Researcher: Which surface does this nanobody cover on its target, a putative bacterial pterin-4-alpha-carbinolamine dehydratase?

The target sequence is MNDLTQKRCVPCEGGVPPLAKPEVEKLLAQVPGWELDGKWITKEFQFKNFVEAMKYVNRAAAVAEEEGHHPDIHIHYNGVRFDIWTHAINGLSENDFILAAKIDALQGR

The starting nanobody is QVQLVESGGGLVQAGGSLRLSCAASGSISSAFSAGWYRQAPGKQRELVAAITKSGYLYYADSVKGRFTLSRDNAKNTVYLQMNSLKPEDTAVYYCNVGQRLDYWGQGTQVTVSS

Computed backbone of the complex, before any changes:
């Protein structure tokens, strides 16, 4: 079972290389709609209004705190963009995709 | 805005085949990512198969070797060929196509009888 939402983020210490392209492609396929943008993955979410956008952001923030892994969050009225990467390794780790999958799972709830 | 229409579901006997289609309309890039999900009553929605913009394919272990995802970029359509169907494949199947926040489609019911 390769459901990323069933995994937990683990501390990612510096000195470990970022995921290589083949592994990134494999994980990216498990979070449809997220795109690779340089050193991070990104996805935009659109909401009915500002209140709904902020509710989603706060739910995503709670997930991020529970996992100990945090996105960059850009809020423009009822639009929200999440950018996720792992600063300690200056690139992507499995944690980035675990968090992305858990953020996706909040949609429609 | 992108709109999605799933189709191709139905009732089929175990061992049979169905081909699901997901047609997207509206503004969508010439290369797009897509995913097929399914949800059985009382269960969480699970990712069944997906394709990245670059064409990398993913299949859940439960369907690997039996299901094949294909994409027609010219028609903004993604297909799921389901062979050797089993009763445990019974679910509502949903697609997601595109690079942005879109709602889930209506879904298409697949029922596999023994």
């Amino acid at each position: 079972m390769n459901d990323l939402t069933q995994k937990r983020c683990v501390p990612c210490e510096g000195g470990v290389p970022p995921l290589a392209k083949p592994e990134v492609e494999k994980l990216l396929a498990q979070v449809p709609g997220w795109e690779l943008d340089g050193k991070w993955i990104t996805k935009e979410f659109q909401f009915k209004n500002f209140v709904e956008a902020m509710k989603y952001v706060n739910r995503a923030a709670a997930v991020a705190e529970e996992e100990g892994h945090h996105p960059d969050i850009h809020i423009h009225y009822n639009g929200v963009r999440f950018d996720i990467w792992t600063h300690a390794i200056n690139g992507l780790s499995e944690n980035d995709f675990i968090l992305a999958a858990k953020i996706d799972a909040l949609q429609g709830r | 805005q992108v709109q999605l229409v799933e189709s191709g579901g139905g009732l089929v006997q175990a061992g049979g085949s169905l081909r699901l289609s997901c047609a997207a309309s509206g503004s969508i890039s010439s290369a797009f990512s897509a995913g097929w999900y399914r949800q059985a009553p009382g269960k969480q929605r699970e990712l069944v198969a997906a394709i990245t913009k670059s064409g990398y394919l993913y299949y859940a272990d439960s369907v690997k070797g039996r299901f094949t995802l294909s994409r027609d970029n010219a028609k903004n359509t993604v297909y799921l060929q389901m062979n050797s169907l089993k009763p445990e494949d019974t679910a509502v199947y949903y697609c997601n196509v595109g690079q942005r926040l879109d709602y889930w489609g209506q879904g298409t019911q697949v029922t596999v009888s023994s």

Modeller: It covers a helix running through Glu25, Lys26, Ala29 and Gln30, a loop at Pro32 and Gly33, and strands bearing Glu35, Lys43 and Glu44. The binder's CDR2 loop lies mainly over the helix, and its CDR3 over the strands. Numbering is sequential along each chain, without an antibody scheme. Structures and outcomes alike are computed: a prediction, not an assay, decides each verdict. Each step is compared with the baseline, the best design so far.

Researcher: Is T52L+Y56L a stronger binder, a weaker one, or no change?

Modeller: A weaker one, by prediction. In CDR2, Thr52 hydrogen-bonds to target Glu25 and rests on Ala29, while Tyr56 lies against Glu25, Lys26 and Ala29. Leucine cannot supply that hydrogen bond or a flat ring, but the variant has no reliable pose, and either replacement could be responsible.

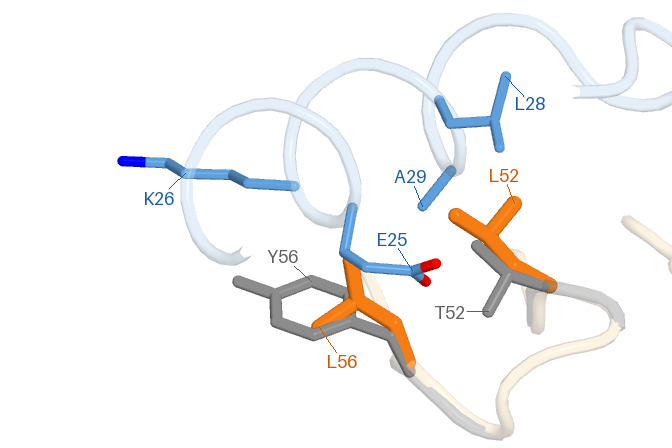
T52L+Y56L overlaid on the baseline pose, with old side chains gray, new ones orange, and target Glu25, Lys26 and Ala29 blue. Here and below, any dashes link polar atoms that lie close in one sampled model; the text follows the consensus of the predictions, so the two can differ.

Researcher: Would S33G+Y58L compromise the binder's hold?

Modeller: Yes, the predicted hold weakens. Binder Ser33, in CDR1, hydrogen-bonds to the backbone of target Gly33, and Tyr58, in CDR2, meets target Asn2, Ala29 and Gln30. Glycine removes the bonding hydroxyl and may loosen the loop, though the new contacts are too uncertain to read.

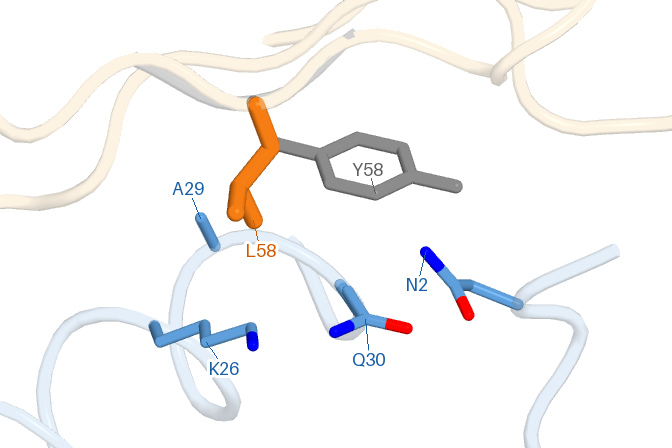
Y58L overlaid on the baseline pose, beside target Asn2, Ala29 and Gln30.

Researcher: Does S33G+L101D make it stickier?

Modeller: No, it is modelled as less sticky, with no settled placement. Binder Ser33 again loses its hydroxyl, and CDR3's Leu101, which leans on target Lys43, becomes acidic. Aspartate might pair with that lysine, but nearby target Glu44 could repel it.

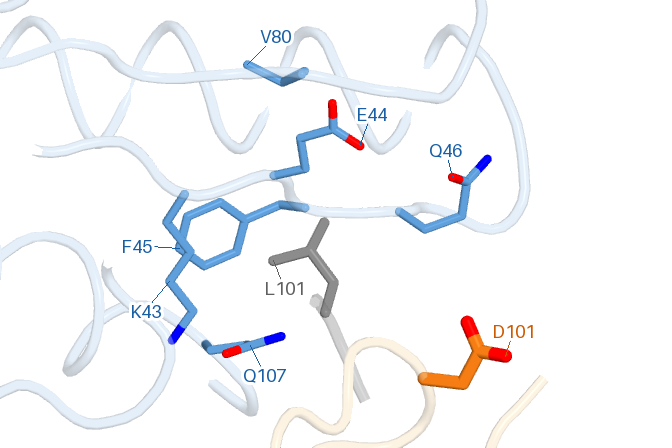
L101D overlaid on the baseline pose, near target Lys43, Glu44 and Phe45.

Researcher: Where does Y56E+L101V fall: stronger, weaker or unchanged?

Modeller: Weaker, in the prediction, so the starting design remains the baseline. Glutamate puts a negative charge where the binder's ring lies against target Glu25, and valine shortens the side chain reaching target Lys43. Both are plausible costs, though no dependable pose confirms either.

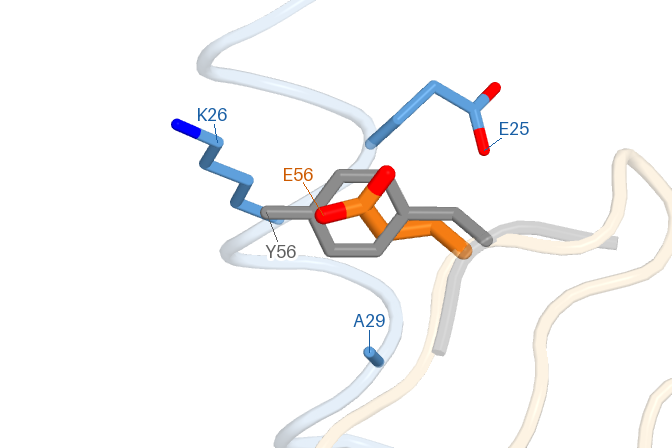
Y56E with target Glu25, Lys26 and Ala29.

Researcher: Is L101S+D102S likely to loosen the hold?

Modeller: Unlikely; the predicted hold tightens greatly, and this becomes the baseline. In CDR3, Ser101 gives up leucine's packing against target Lys43. Binder Asp102 only grazes target Gln107, whereas Ser102 hydrogen-bonds to Lys43 and the backbone of Pro32. The pose shifts, and binder Arg100 gains packing and a backbone hydrogen bond with target Glu35, plus a salt bridge to Asp37. Binder Leu47 and Gln99 lose their packing on Pro32 and Glu35, respectively. Small polar residues may let CDR3 settle closer, but the credit belongs to the pair.

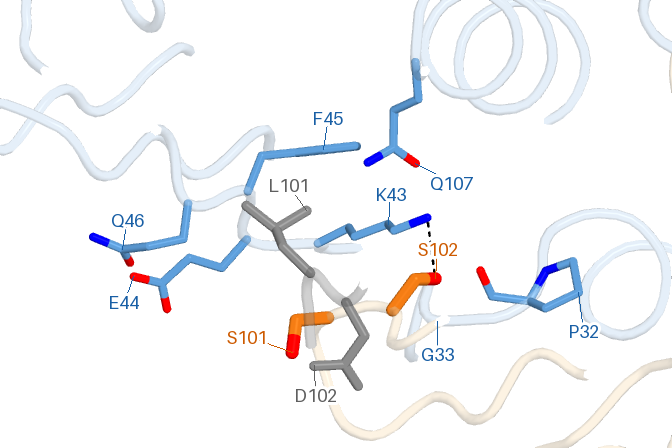
L101S+D102S with target Pro32, Lys43, Glu44 and Gln107.

Researcher: Is the binder stickier with S54A+Y58L?

Modeller: Yes, it is predicted to be stickier, and both CDR2 replacements carry forward. Ala54 gives up serine's hydrogen bond to target Glu25, so that bond appears dispensable. Leu58 covers target Ala29 and Gln30 as tyrosine does, while the framework's Glu46 and Leu47 lose contact with target Met1 and Gln30. These contacts do not explain the gain.

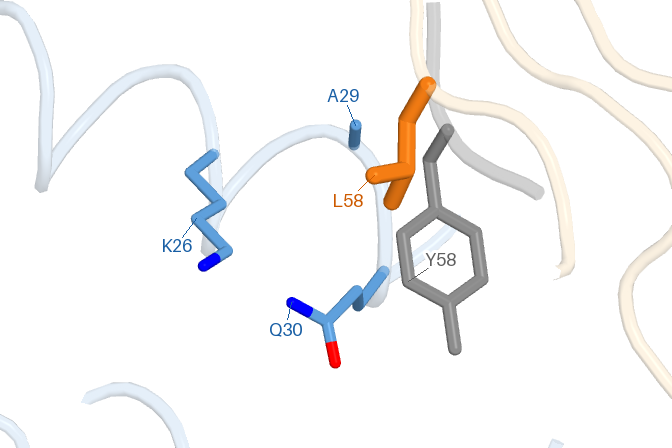
Y58L with target Lys26, Ala29 and Gln30.

Researcher: How would you sort S33F+S101D: stronger, weaker or no change?

Modeller: Far weaker, as computed, with no trustworthy pose. In this baseline, binder Ser33 just brushes target Gly33, and Ser101 hydrogen-bonds to the backbone of target Glu44. Phenylalanine may crowd the target loop, while aspartate again brings like charges together.

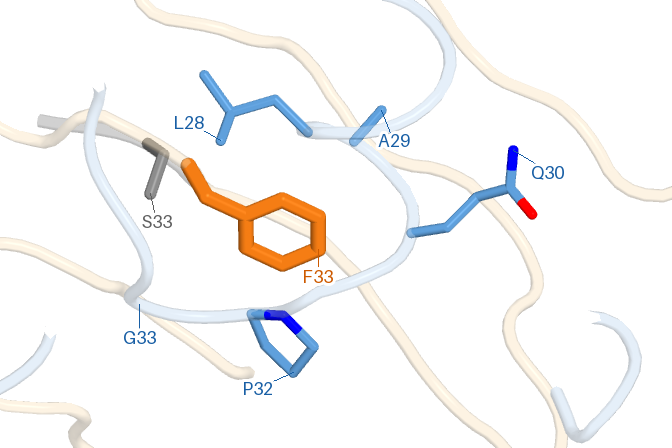
S33F overlaid on the baseline pose, near target Ala29, Pro32 and Gly33.

Researcher: Would S102H compromise the hold?

Modeller: Yes, severely, according to the prediction. Binder Ser102 now sits lightly against target Pro32, Gly33 and Lys43, and the histidine variant cannot be placed with confidence. I infer that a ring is too bulky here: a lightly touching residue can still have little room to grow.

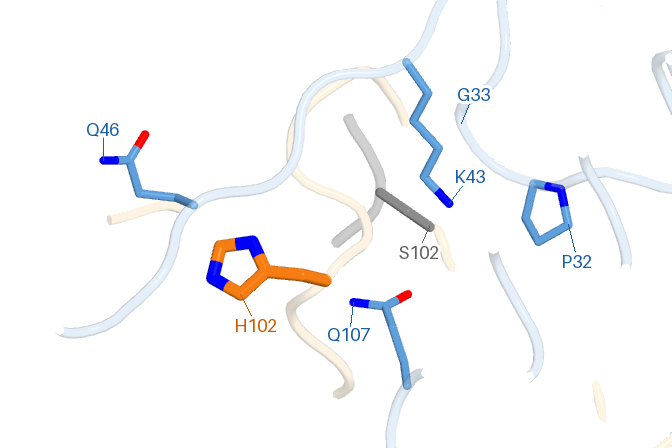
S102H overlaid on the baseline pose, beside target Pro32, Gly33 and Lys43.

Researcher: Does Y56A+S102T add stickiness?

Modeller: No, predicted stickiness drops sharply, and the pose is unresolved. Alanine removes the binder ring covering target Glu25 and Lys26, while threonine adds a methyl branch near target Pro32. Lost packing, crowding or both could account for it.

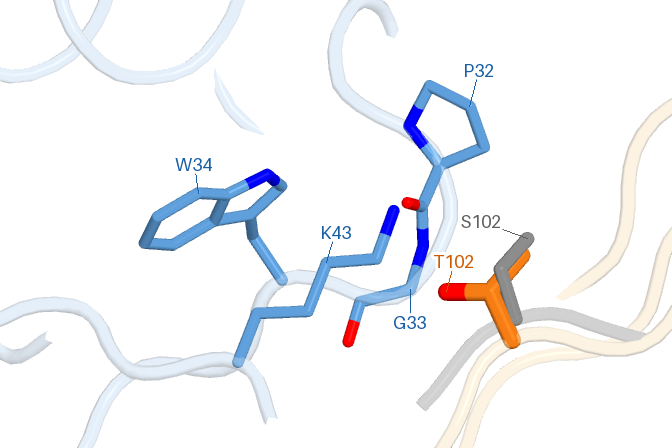
S102T overlaid on the baseline pose, near target Pro32, Gly33 and Lys43.

Researcher: Stronger, weaker or unchanged with N96V?

Modeller: Stronger, by prediction, and it joins the baseline. At the base of CDR3, Asn96 hardly reaches target Pro32 and Gly33, whereas Val96 packs against the proline. Binder Ser102 also gains packing there, and Leu47 regains target Gln30. Proline's nonpolar ring probably suits a hydrocarbon neighbour better than a polar amide.

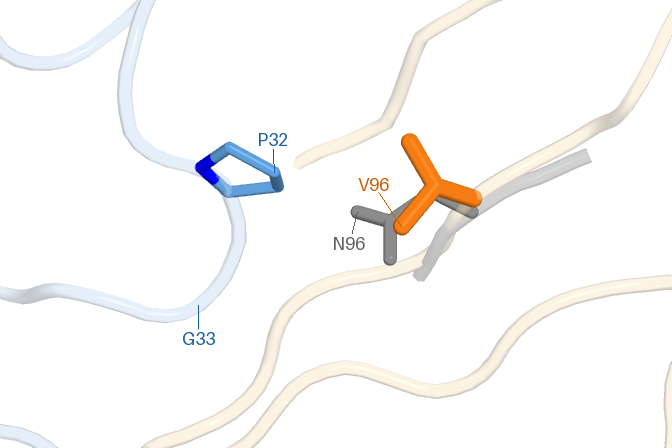
N96V with target Pro32 and Gly33.

Researcher: Would G98F+R100T undermine the hold?

Modeller: Yes, the modelled hold is far weaker, and no clear pose emerges. In CDR3, Arg100 forms salt bridges with target Asp37 and Glu44, and backbone hydrogen bonds with Glu35 and Glu44. Threonine lacks its reach and charge. Binder Gly98 skims target Gly33 and Glu35, where phenylalanine may not fit. This step cannot separate those effects.

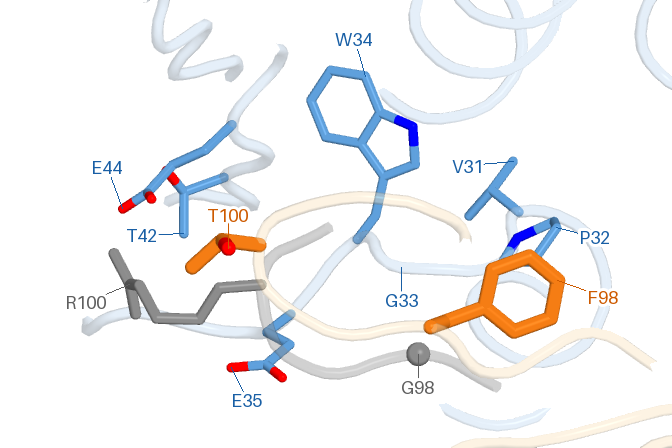
G98F+R100T overlaid on the baseline pose, near target Gly33, Glu35 and Glu44.

Researcher: Does L58I+V96T make the nanobody stickier?

Modeller: No, it is expected to be far less sticky, and its placement is uncertain. Binder Leu58 rests on target Ala29 and Gln30, and Val96 on Pro32. Isoleucine moves a branch toward the backbone, and threonine swaps a methyl for a hydroxyl. Sizes hardly change, which suggests that shape or polarity matters.

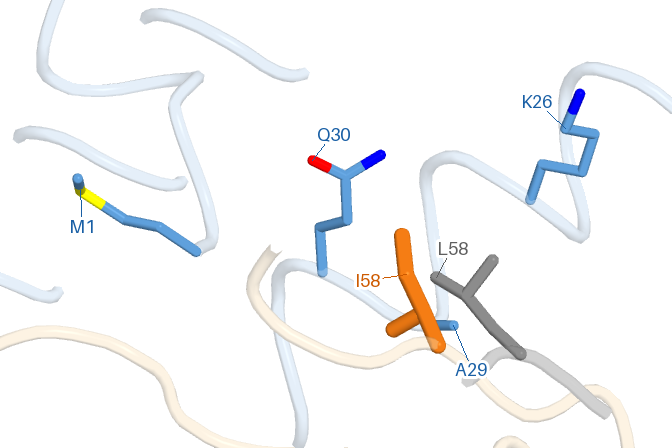
L58I with target Lys26, Ala29 and Gln30.

Researcher: Which bin takes S33T+Y59Q: stronger, weaker or no change?

Modeller: Far weaker, in the prediction. Where binder Ser33 grazes target Gly33, Thr33 packs against Pro32. Binder Phe32 gains contact with target Glu35 and Leu36, and Ala54 with Glu25, but binder Lys53 loses its packing and salt bridge with Glu35. That loss may outweigh the added packing. CDR2 position 59 has no consistent target contact before or after, though it could affect the loop's shape.

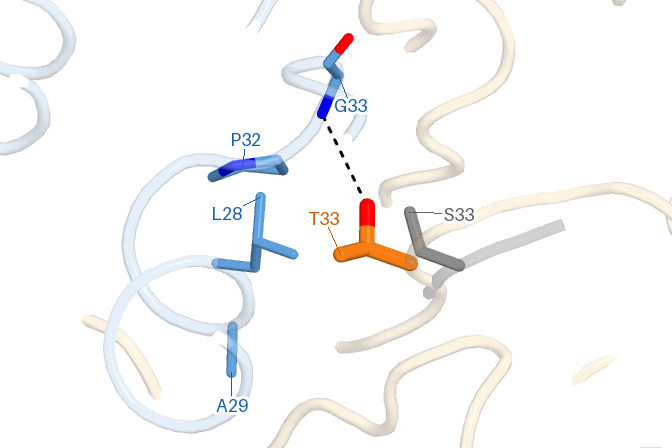
S33T with target Ala29, Pro32 and Gly33.

Researcher: Is R100K likely to compromise the hold?

Modeller: Unlikely; the predicted hold stays about the same, and the baseline keeps arginine. Binder Lys100 preserves the backbone hydrogen bonds with target Glu35 and Glu44, and packs against Glu44 instead of Glu35. Both salt bridges disappear without evident cost, so the backbone bonds, perhaps helped by a long positive side chain, seem to matter more.

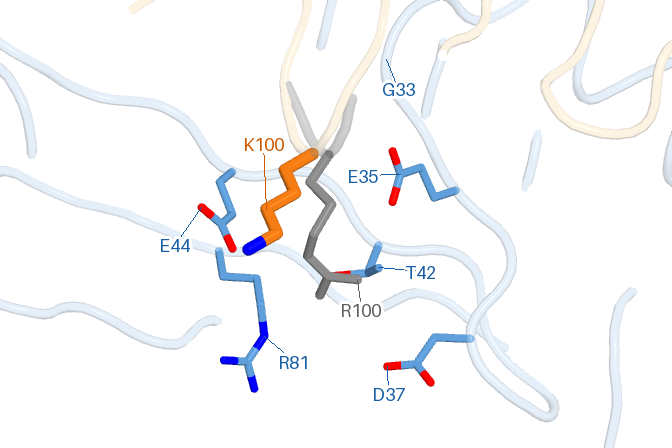
R100K with target Glu35, Asp37 and Glu44.

Researcher: Is it stickier with Y56N?

Modeller: No, far less sticky, as modelled. Binder Tyr56 covers target Glu25 and Lys26. Asn56 still touches Glu25 and even hydrogen-bonds to it, but loses Lys26. A broad ring lying along the carbon stems of those side chains appears to be worth more than an added polar bond.

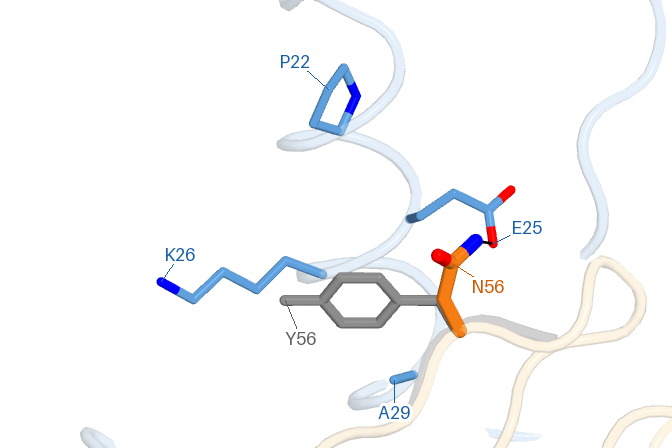
Y56N with target Pro22, Glu25 and Lys26.

Researcher: Does G98Q+S102K count as stronger, weaker or unchanged?

Modeller: Far weaker, by computation, with no convincing pose. Binder Ser102 now packs against target Pro32 and hydrogen-bonds to Lys43. Lysine brings bulk and a like charge toward Lys43, while glutamine adds a side chain where binder Gly98 has none. Either could keep CDR3 from seating.

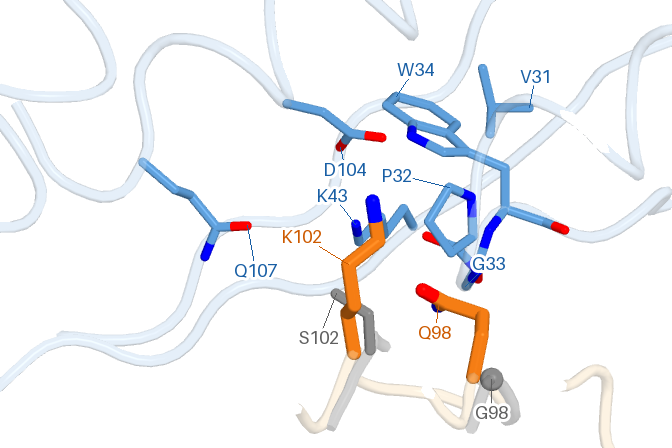
G98Q+S102K overlaid on the baseline pose, near target Pro32, Gly33 and Lys43.

Researcher: Would L58Y loosen the hold?

Modeller: Yes, the predicted loss is large. Binder Leu58 contacts target Ala29 and Gln30, whereas the restored tyrosine keeps only Gln30. Binder Ala50 and Thr52 lose packing on the target helix, and Arg100 loses its salt bridge to Glu44, although Leu47 and Ser102 gain contacts with Pro32. Leucine seems to seat CDR2 better in this baseline, which suggests it contributes to the gain from S54A+Y58L.

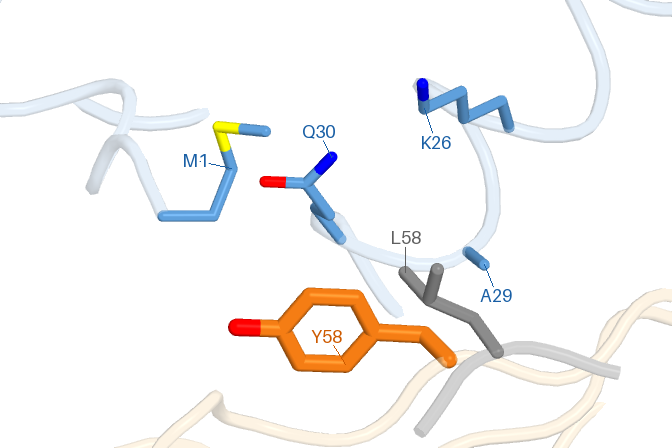
L58Y with target Lys26, Ala29 and Gln30.

Researcher: Does Q99N+S101Y make it stickier?

Modeller: No, it is predicted to be about equally sticky, so the baseline stands. CDR3 position 99 only brushes the target either way. Binder Tyr101 trades serine's bond to the backbone of target Glu44 for another hydrogen bond to that residue, and packs against Glu44 and Phe45. Binder Arg100 adds a backbone bond to target Gly33. There seems to be room for a ring, but the extra contacts bring no clear benefit.

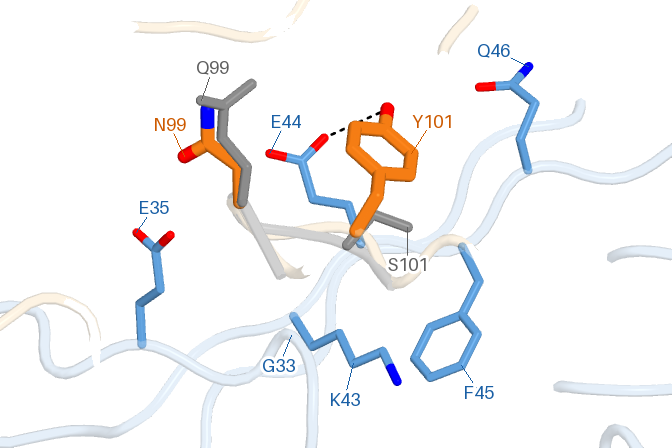
Q99N+S101Y with target Glu35, Glu44 and Phe45.

Researcher: Which design comes out best overall?

Modeller: The one carrying S54A+Y58L+N96V+L101S+D102S, with a confidently modelled interface and far stronger predicted binding than the start.

Its sequence is QVQLVESGGGLVQAGGSLRLSCAASGSISSAFSAGWYRQAPGKQRELVAAITKAGYLLYADSVKGRFTLSRDNAKNTVYLQMNSLKPEDTAVYYCVVGQRSSYWGQGTQVTVSS

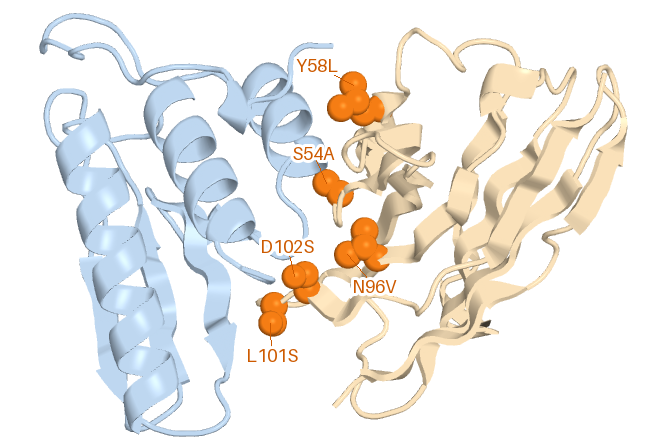
The whole final complex, with the target pale blue, the binder pale orange, and side chains that differ from the start as orange spheres.

Researcher: What does this target want from a binder?

Modeller: Along the target helix, the predictions favor an aromatic ring at binder position 56 over Glu25 and Lys26, and leucine at 58 over Ala29 and Gln30. Binder Thr52 adds a hydrogen bond to Glu25, though no step isolates its value. Around target Pro32, they favor nonpolar valine at 96, alongside the framework's Tyr37 and Trp104, and a small serine at 102 that can also bond to target Lys43.

On the acidic strands, they favor keeping binder Lys53 paired with target Glu35, and arginine or lysine at 100 with its backbone bonds to Glu35 and Glu44. Binder position 101 accommodates serine or tyrosine.

The clearest things to avoid in the binder are asparagine in place of the ring at 56, a return to tyrosine at 58, and histidine at 102. Aspartate at 101, bulk at 98, threonine at 96 and replacements of Ser33 also look unfavorable, but that evidence comes only from paired replacements.